# A nanobody at the pocket of a prolyl isomerase

The target was a peptidyl-prolyl cis-trans isomerase, an enzyme that helps proteins fold by speeding rotation about the peptide bond preceding proline.

Target sequence: MNGMKVETLKQGSGEESKNGDTVNVHYTGTLEDGTKFDSSVDRNQPFSFTLGAGQVIKGWDLGVLGMKIGEKRKLTIPSDLGYGSTGTPGGPIPPNATLIFEVELLGINN

Starting nanobody: QVQLQESGGGLVQAGGSLRLTCALSERISSLYAVGWFRQPPGKEREFVASLNVSSGSTHYTDSVKGRFTISRDNAENTLYLQMNSLKTEDTAVYYCAAVKEFRGPSLNLFDYWGQGTQVTVSS

Folding the sequences together gives this model.
């Protein structure tokens, strides 16, 4: 639904993340051509956000929902669930870009 | 915390020029990107220009391309917007803004904003 592809790369265990949780993740984002535009792994610093709160692109609020700790997903996010026709002026995301993220859930409310 | 302060706004006749200045509390070289936005009367804030710090790439909204130039002076820790051939539709409060770190899933890319400087272009 919504054109987003979600693939489980690694199984997790325990409770599932839900809307309202503060989640901690590692991620790597690439464009369709393989160009890496960002990675929390490269910074050696996990990324935290409140799930379902609109702090991130919609594809992330949808794609991280229901992950278990240790789970890794590949999200292929069409532009209307990403940065749309605007992209990120001054940043690395061009207009109408499909985004590919590998996201690993590290913690919930920690 | 990045603090930004704009100056150089004012009243100018159509066809004229202004240079806006933005003083930053951090070295521009420590930032990911810097840029200018504007809010015309009764409208939402809109993108004007940006500069990617590492690549030096600049980006402009179509309506200002060829007339506005974003530039920087690292020694003075200052961002500029040179505005030439000004039109009445350029009337707005102009804001400088910065991205300290790009975090690819985030929606709020420009995290730091100045308080704005008024530019009024009269016919």
């Amino acid at each position: 639904m919504n054109g987003m592809k979600v693939e489980t790369l690694k199984q997790g265990s325990g409770e599932e993340s839900k809307n309202g949780d503060t989640v901690n993740v590692h991620y790597t984002g690439t464009l369709e051509d393989g160009t890496k535009f960002d990675s929390s792994v490269d910074r050696n610093q996990p990324f935290s956000f409140t799930l379902g709160a609109g702090q991130v692109i919609k594809g992330w609020d949808l794609g991280v929902l229901g992950m278990k700790i240790g789970e890794k997903r590949k999200l292929t996010i069409p532009s209307d669930l990403g940065y749309g026709s605007t992209g990120t002026p001054g940043g690395p995301i061009p207009p109408n870009a499909t985004l590919i993220f590998e996201v690993e859930l590290l913690g919930i409310n920690n | 915390q990045v603090q930004l302060q704009e100056s150089g706004g004012g009243l100018v006749q159509a066809g004229g020029s202004l240079r806006l200045t933005c003083a930053l509390s951090e070295r521009i070289s420590s930032l990911y990107a810097v840029g200018w936005f504007r809010q015309p009367p009764g409208k939402e804030r809109e993108f004007v220009a940006s500069l990617n710090v590492s690549s030096g790439s600049t980006h402009y909204t179509d309506s200002v391309k060829g007339r506005f130039t974003i530039s920087r002076d690292n020694a003075e820790n200052t961002l500029y917007l040179q505005m030439n051939s000004l039109k009445t539709e350029d009337t707005a409060v102009y804001y400088c803004a910065a991205v300290k770190e790009f975090r690819g899933p985030s929606l709020n890319l420009f995290d730091y904003w100045g308080q704005g400087t008024q530019v009024t272009v009269s016919s």

The site was a pocket lined by target Y27, F47, V56, I57, W60, Y83 and F101. Around its rim lay F37, D38, R43 and a loop rich in glycine and proline, running from T88 to I93. The nanobody's CDR3 reached into the pocket, while CDR1 and CDR2 met that loop.

Every structure and verdict here reflects how a predictive model saw the interface, and none came from an experiment. Each variant was built on the best design so far, the template, and compared with it. Swaps always refer to the nanobody, numbered sequentially and not by an antibody scheme.

## CDR3 and the target's loops

We began with V99Y, which the calculation favored. The valine had made no steady contact, whereas tyrosine hydrogen-bonded to the backbone of target P89 and G91. Its long ring presumably carried the hydroxyl within reach of the loop. Packing also appeared between binder A33 and target G90, binder S50 and target P89, and binder F102 and target I93. This variant became the template.

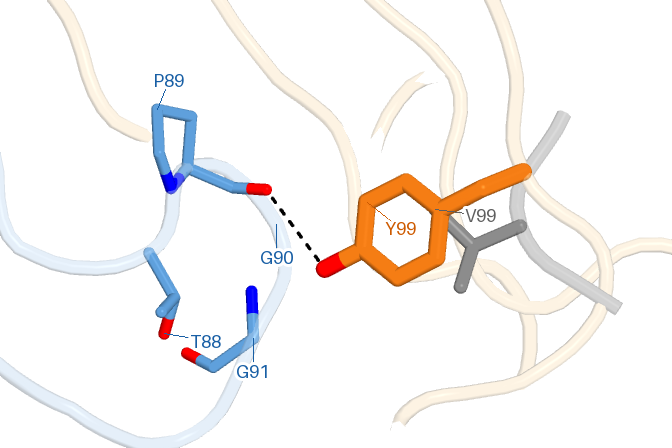
V99Y beside target T88 to G91, with the old side chain gray, the new one orange and target residues blue. Here and below, any dashes link polar atoms that lie close in one sampled model; the text counts only contacts that most of the models share.

Y32H+L107V was disfavored. Histidine gained a hydrogen bond to the backbone of target G90, which tyrosine had only brushed. Valine kept the leucine's contacts with target Q55, V56 and I57 but no longer reached Y83. That loss may have outweighed the new bond, though the swaps were not tested separately.

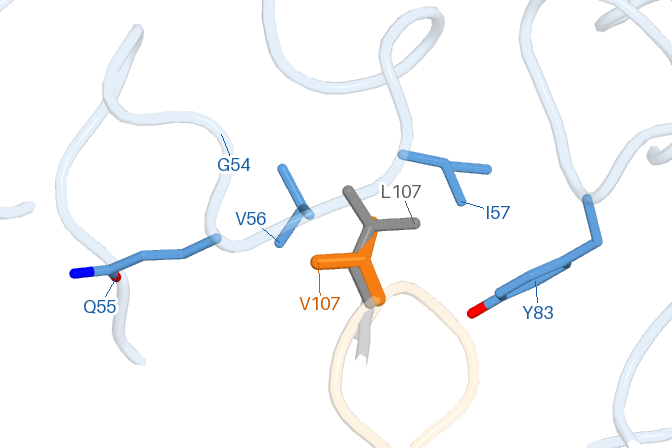
L107V with target G54, Q55, V56, I57 and Y83.

The calculation strongly disfavored F102D+G104D and could not place the nanobody with confidence. Binder F102 had packed against target F37, D38, T88, P92 and I93, while the backbone of binder G104 had bonded to D38 and Y83. Carboxylates would probably suit this spot poorly, being costly to bury and repelled by D38.

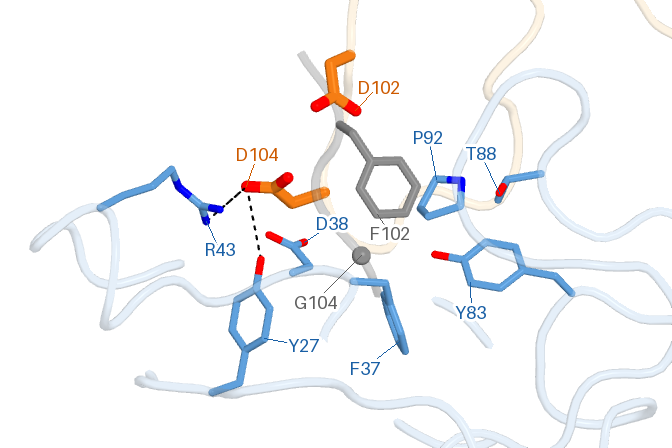
F102D+G104D near target F37, D38, Y83, T88 and P92.

L109R, too, was heavily disfavored. Leucine had rested on target T88, and with arginine no reliable pose emerged. Perhaps a long, charged side chain could not be accommodated where a compact, nonpolar one had fitted.

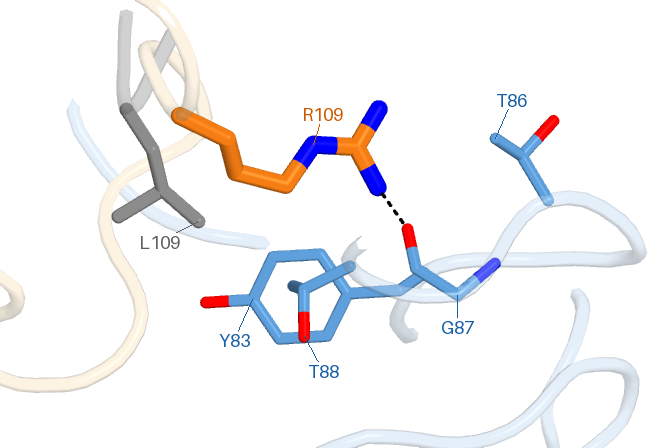
L109R with target Y83, T86, G87 and T88.

## CDR2 and the rim at R43

Next came N52E+R103V, disfavored by a wide margin. Glutamate still touched target G90 but lost the asparagine's backbone hydrogen bond, as one might expect of a side chain with no donor. Valine removed a positive charge from beside target R43, yet only grazed the rim. Although binder Y32 gained packing on target G91, binder Y99 lost its bonds to the loop and binder S50 its packing on P89.

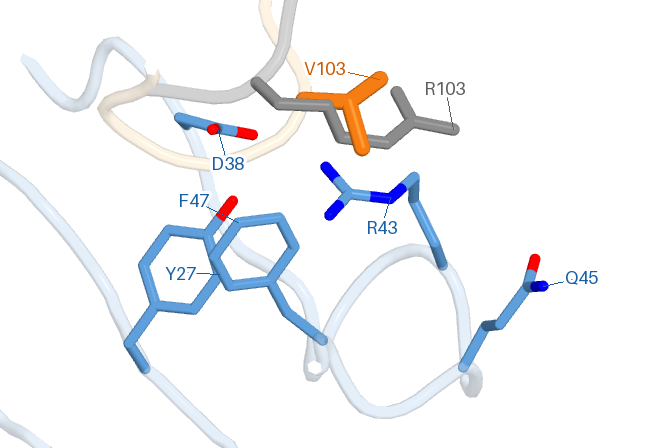
R103V with target Y27, D38, R43, Q45 and F47.

On its own, N52I was strongly disfavored. The complex became too uncertain to interpret. Isoleucine cannot reproduce the asparagine's bond to target G90, suggesting that this bond, or the amide's shape, helped seat the nanobody.

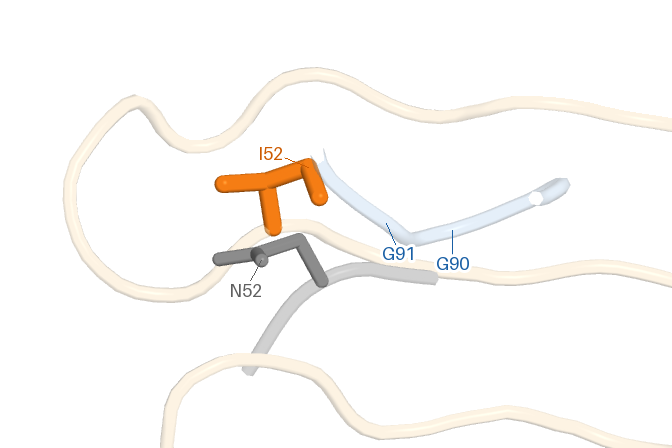
N52I beside target G90 and G91.

R103Y+S106I was favored by the calculation. Tyrosine packed on target R43 and F47 without the like-charge pairing of the old arginine. Isoleucine kept the backbone bond that serine had made to target Y83 and added packing on F47. Charge relief and extra nonpolar contact could both have helped, even as binder L107 stopped packing on target Q55 and Y83. Both swaps entered the template.

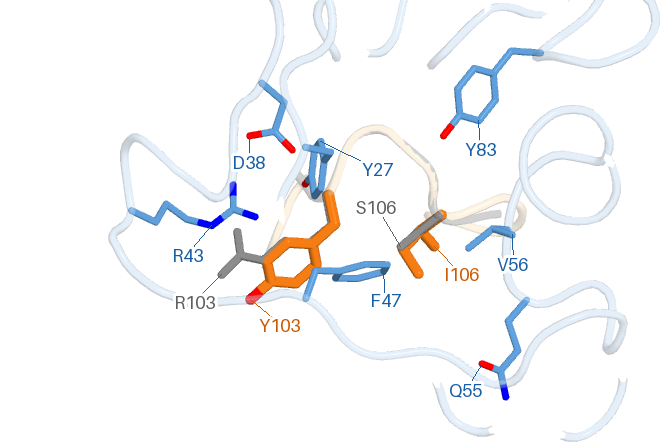
R103Y+S106I among target Y27, D38, R43, F47, V56 and Y83.

## Around P89 and G90

With F110V, the verdict was strongly unfavorable. Phenylalanine had packed on target P89, and the shorter valine found no steady partner. Binder Y99 also lost its bond to target G91, and binder F102 its contact with I93. Aromatic rings stack well on proline, and this one may have steadied its neighbors too.

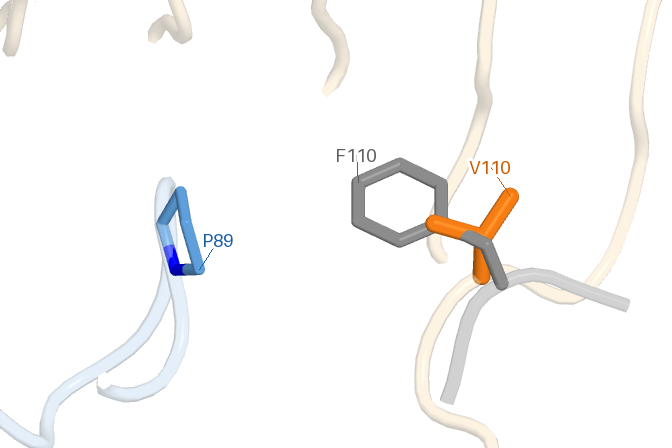
F110V beside target P89.

The calculation sharply disfavored Y32S+A33L, leaving no trustworthy pose. Binder Y32 had touched the loop only lightly, but A33 had sat against target G90. Leucine may have been too large for that gap, although losing the tyrosine could also have mattered.

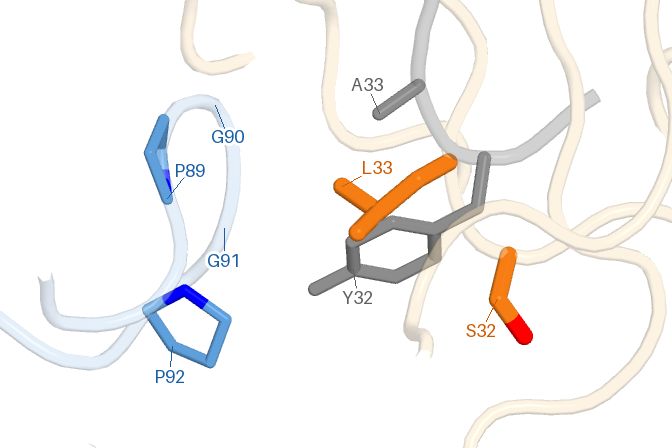
Y32S+A33L with target P89, G90, G91 and P92.

Y32F+Y99A was also greatly disfavored. Phenylalanine packed on target G91 and P92, but alanine gave up the bonds from position 99 to the loop. Binder F102 left target T88, and binder F110 left P89. New contacts, including binder H59 on target P89 and binder L109 on G90, evidently did not compensate.

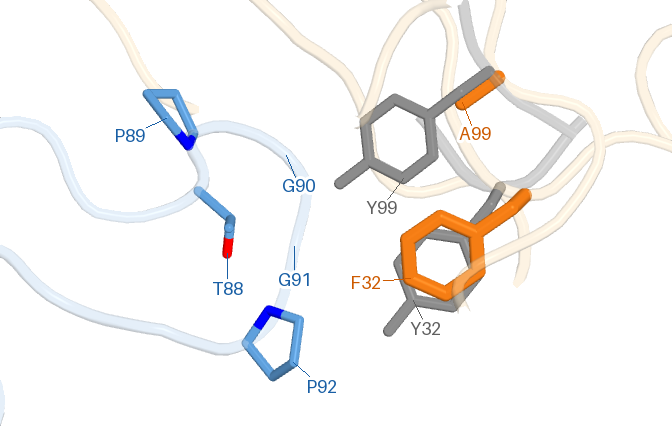
Y32F+Y99A along target T88 to P92.

S50A+Y99R met the same strong disfavor. Alanine still packed on target P89 but lacked the serine's bond to G90. Arginine, despite its length and its donors, made no steady contact. Binder G104 gained a bond to target Y27, while binder F102 lost F37 and I93, and binder F110 lost P89. Both variants that removed Y99 thus disturbed the surrounding packing, though each carried a second swap.

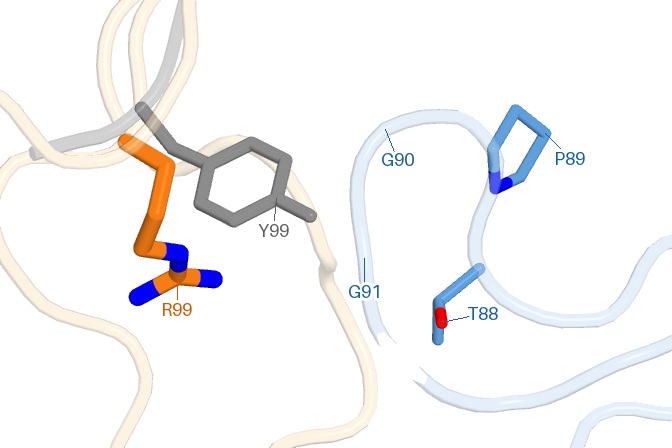
Y99R with target T88, P89, G90 and G91.

## The pocket and its edges

The calculation favored V34A+P105Y. Position 34 made no steady target contact with either residue. Like proline, the new tyrosine packed on target Y27, F47, V56 and W60 and kept the backbone bond to I57. Meanwhile binder F102 lost packing on target D38, binder I106 lost F47, and binder L107 lost its bond to Q55. These contacts did not explain the gain; fuller filling of the pocket or an indirect effect of A34 was possible. The pair was carried into the template.

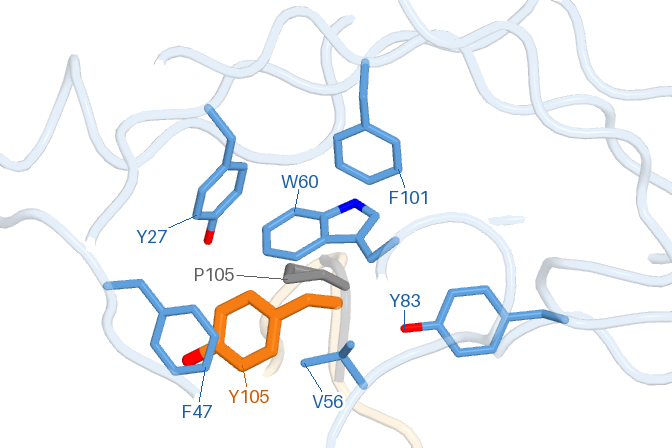
P105Y among target Y27, F47, V56, W60, Y83 and F101.

G104K+L107W was heavily disfavored, and its placement was uncertain. The glycine had held its backbone against target D38 and Y83, and the leucine had lain on V56. Lysine might have paired with D38, but either large side chain could have crowded the pocket's entrance.

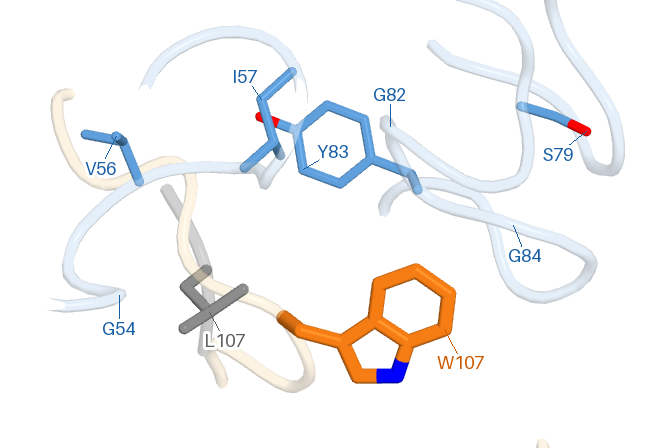
L107W near target G54, V56, I57, G82 and Y83.

The single swap Y103N drew strong disfavor as well. Tyrosine had packed on target R43, whereas asparagine yielded no dependable pose. Being uncharged was apparently not enough here, and the position probably also needed substantial nonpolar surface.

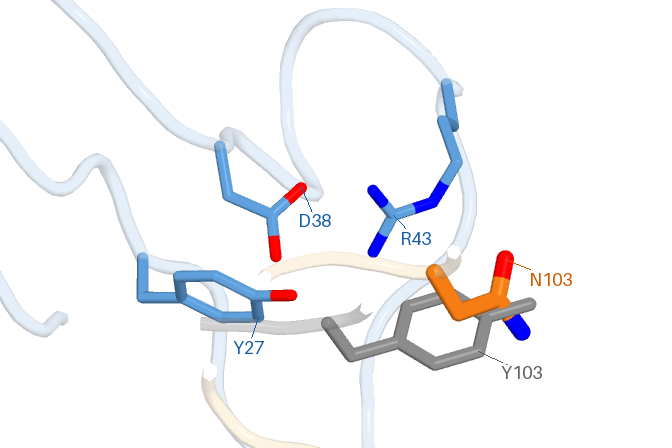
Y103N laid onto the template's pose, with target Y27, D38 and R43.

For Y32L+N52S, the calculation was again strongly unfavorable. Leucine only grazed target G90. Serine touched that residue without making the asparagine's hydrogen bond, perhaps because it was too short. Binder F102 gained target Y83, but binder F110 lost P89. As with glutamate and isoleucine, replacing N52 went with a large setback.

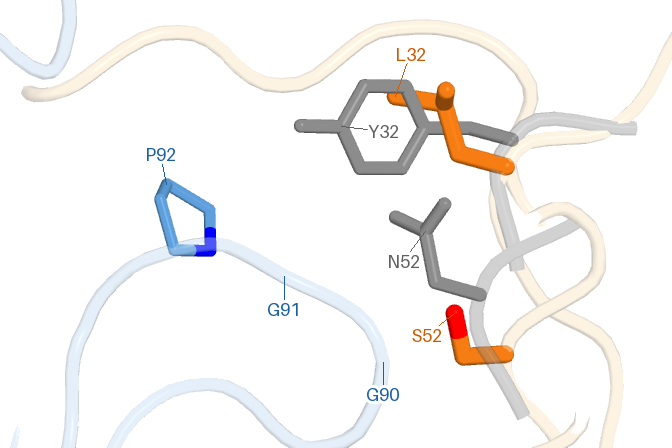
Y32L+N52S beside target G90, G91 and P92.

G104L+F110L was disfavored by a large margin and gave no credible pose. Leucine at 104 added bulk where the backbone had met target D38 and Y83, and leucine at 110 removed the ring from P89. Either could have been responsible, since earlier changes at both positions had fared poorly.

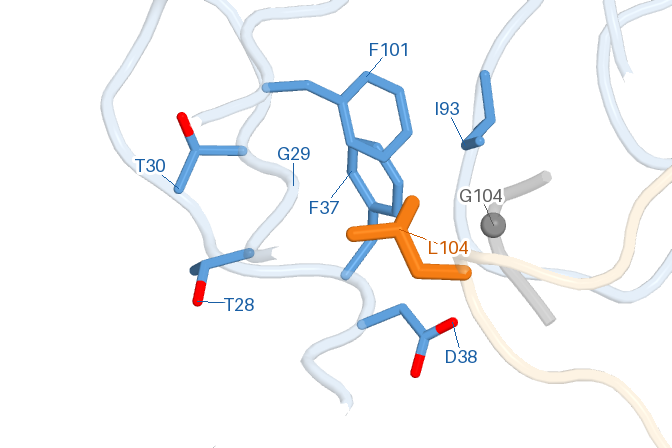
G104L laid onto the template's pose, near target F37, D38, I93 and F101.

Y103I+Y105V was neither favored nor disfavored. Isoleucine packed on target F47 instead of R43. Valine retained target Y27, F47, W60 and the I57 bond, traded V56 for F101, and made a backbone bond to Y83 as binder G104 lost its own. Binder F102 regained target D38, and binder I106 regained F47. Aromatic rings therefore seemed dispensable at these two positions, at least in this combination. The template stayed as it was.

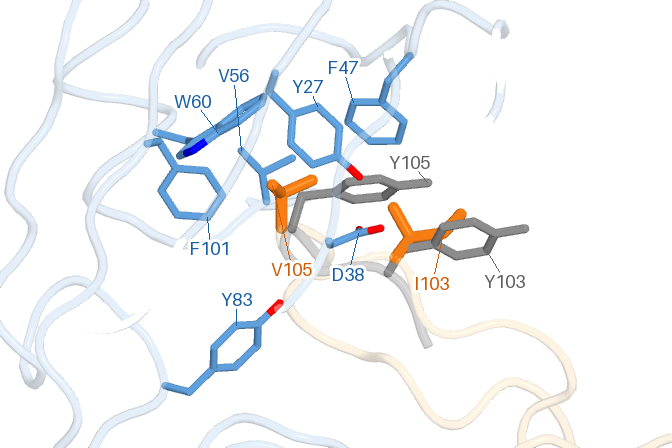
Y103I+Y105V among target Y27, D38, F47, V56, W60, Y83 and F101.

## The interface as a whole

The best design combined V34A+V99Y+R103Y+Y105's parent swap, P105Y, with S106I. The calculation strongly favored it over the start and predicted its interface with confidence.

Final nanobody: QVQLQESGGGLVQAGGSLRLTCALSERISSLYAAGWFRQPPGKEREFVASLNVSSGSTHYTDSVKGRFTISRDNAENTLYLQMNSLKTEDTAVYYCAAYKEFYGYILNLFDYWGQGTQVTVSS

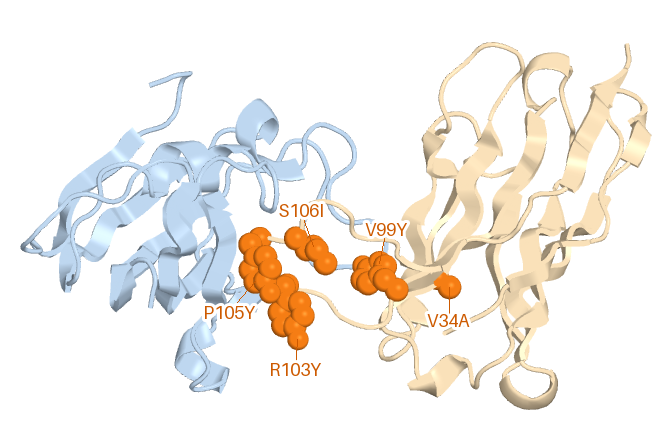
The final complex, with the target pale blue, the binder pale orange and side chains that differ from the start as orange spheres.

In the pocket, the predictions favored a hydrophobic residue at binder 105, with its backbone bonded to target I57. Proline, tyrosine and valine all fitted there. Glycine at 104 and leucine at 107 were best left alone, although they were only changed alongside other swaps. At 103, beside target R43 and F47, the better designs had a sizable uncharged side chain, tyrosine or isoleucine, together with isoleucine at 106.

Along the target's T88 to I93 loop, the predictions favored side chains able to donate hydrogen bonds to the backbone: binder Y99, N52 and, less certainly, S50. Around these they favored nonpolar packing, with binder F110 on target P89, L109 on T88, and F102 between F37 and the loop.

The predictions argued against replacing N52 or Y99, shrinking F110, charging position 109, or putting a small polar residue at 103. Paired swaps also cautioned against charge at 102 and bulk at 33 or 104.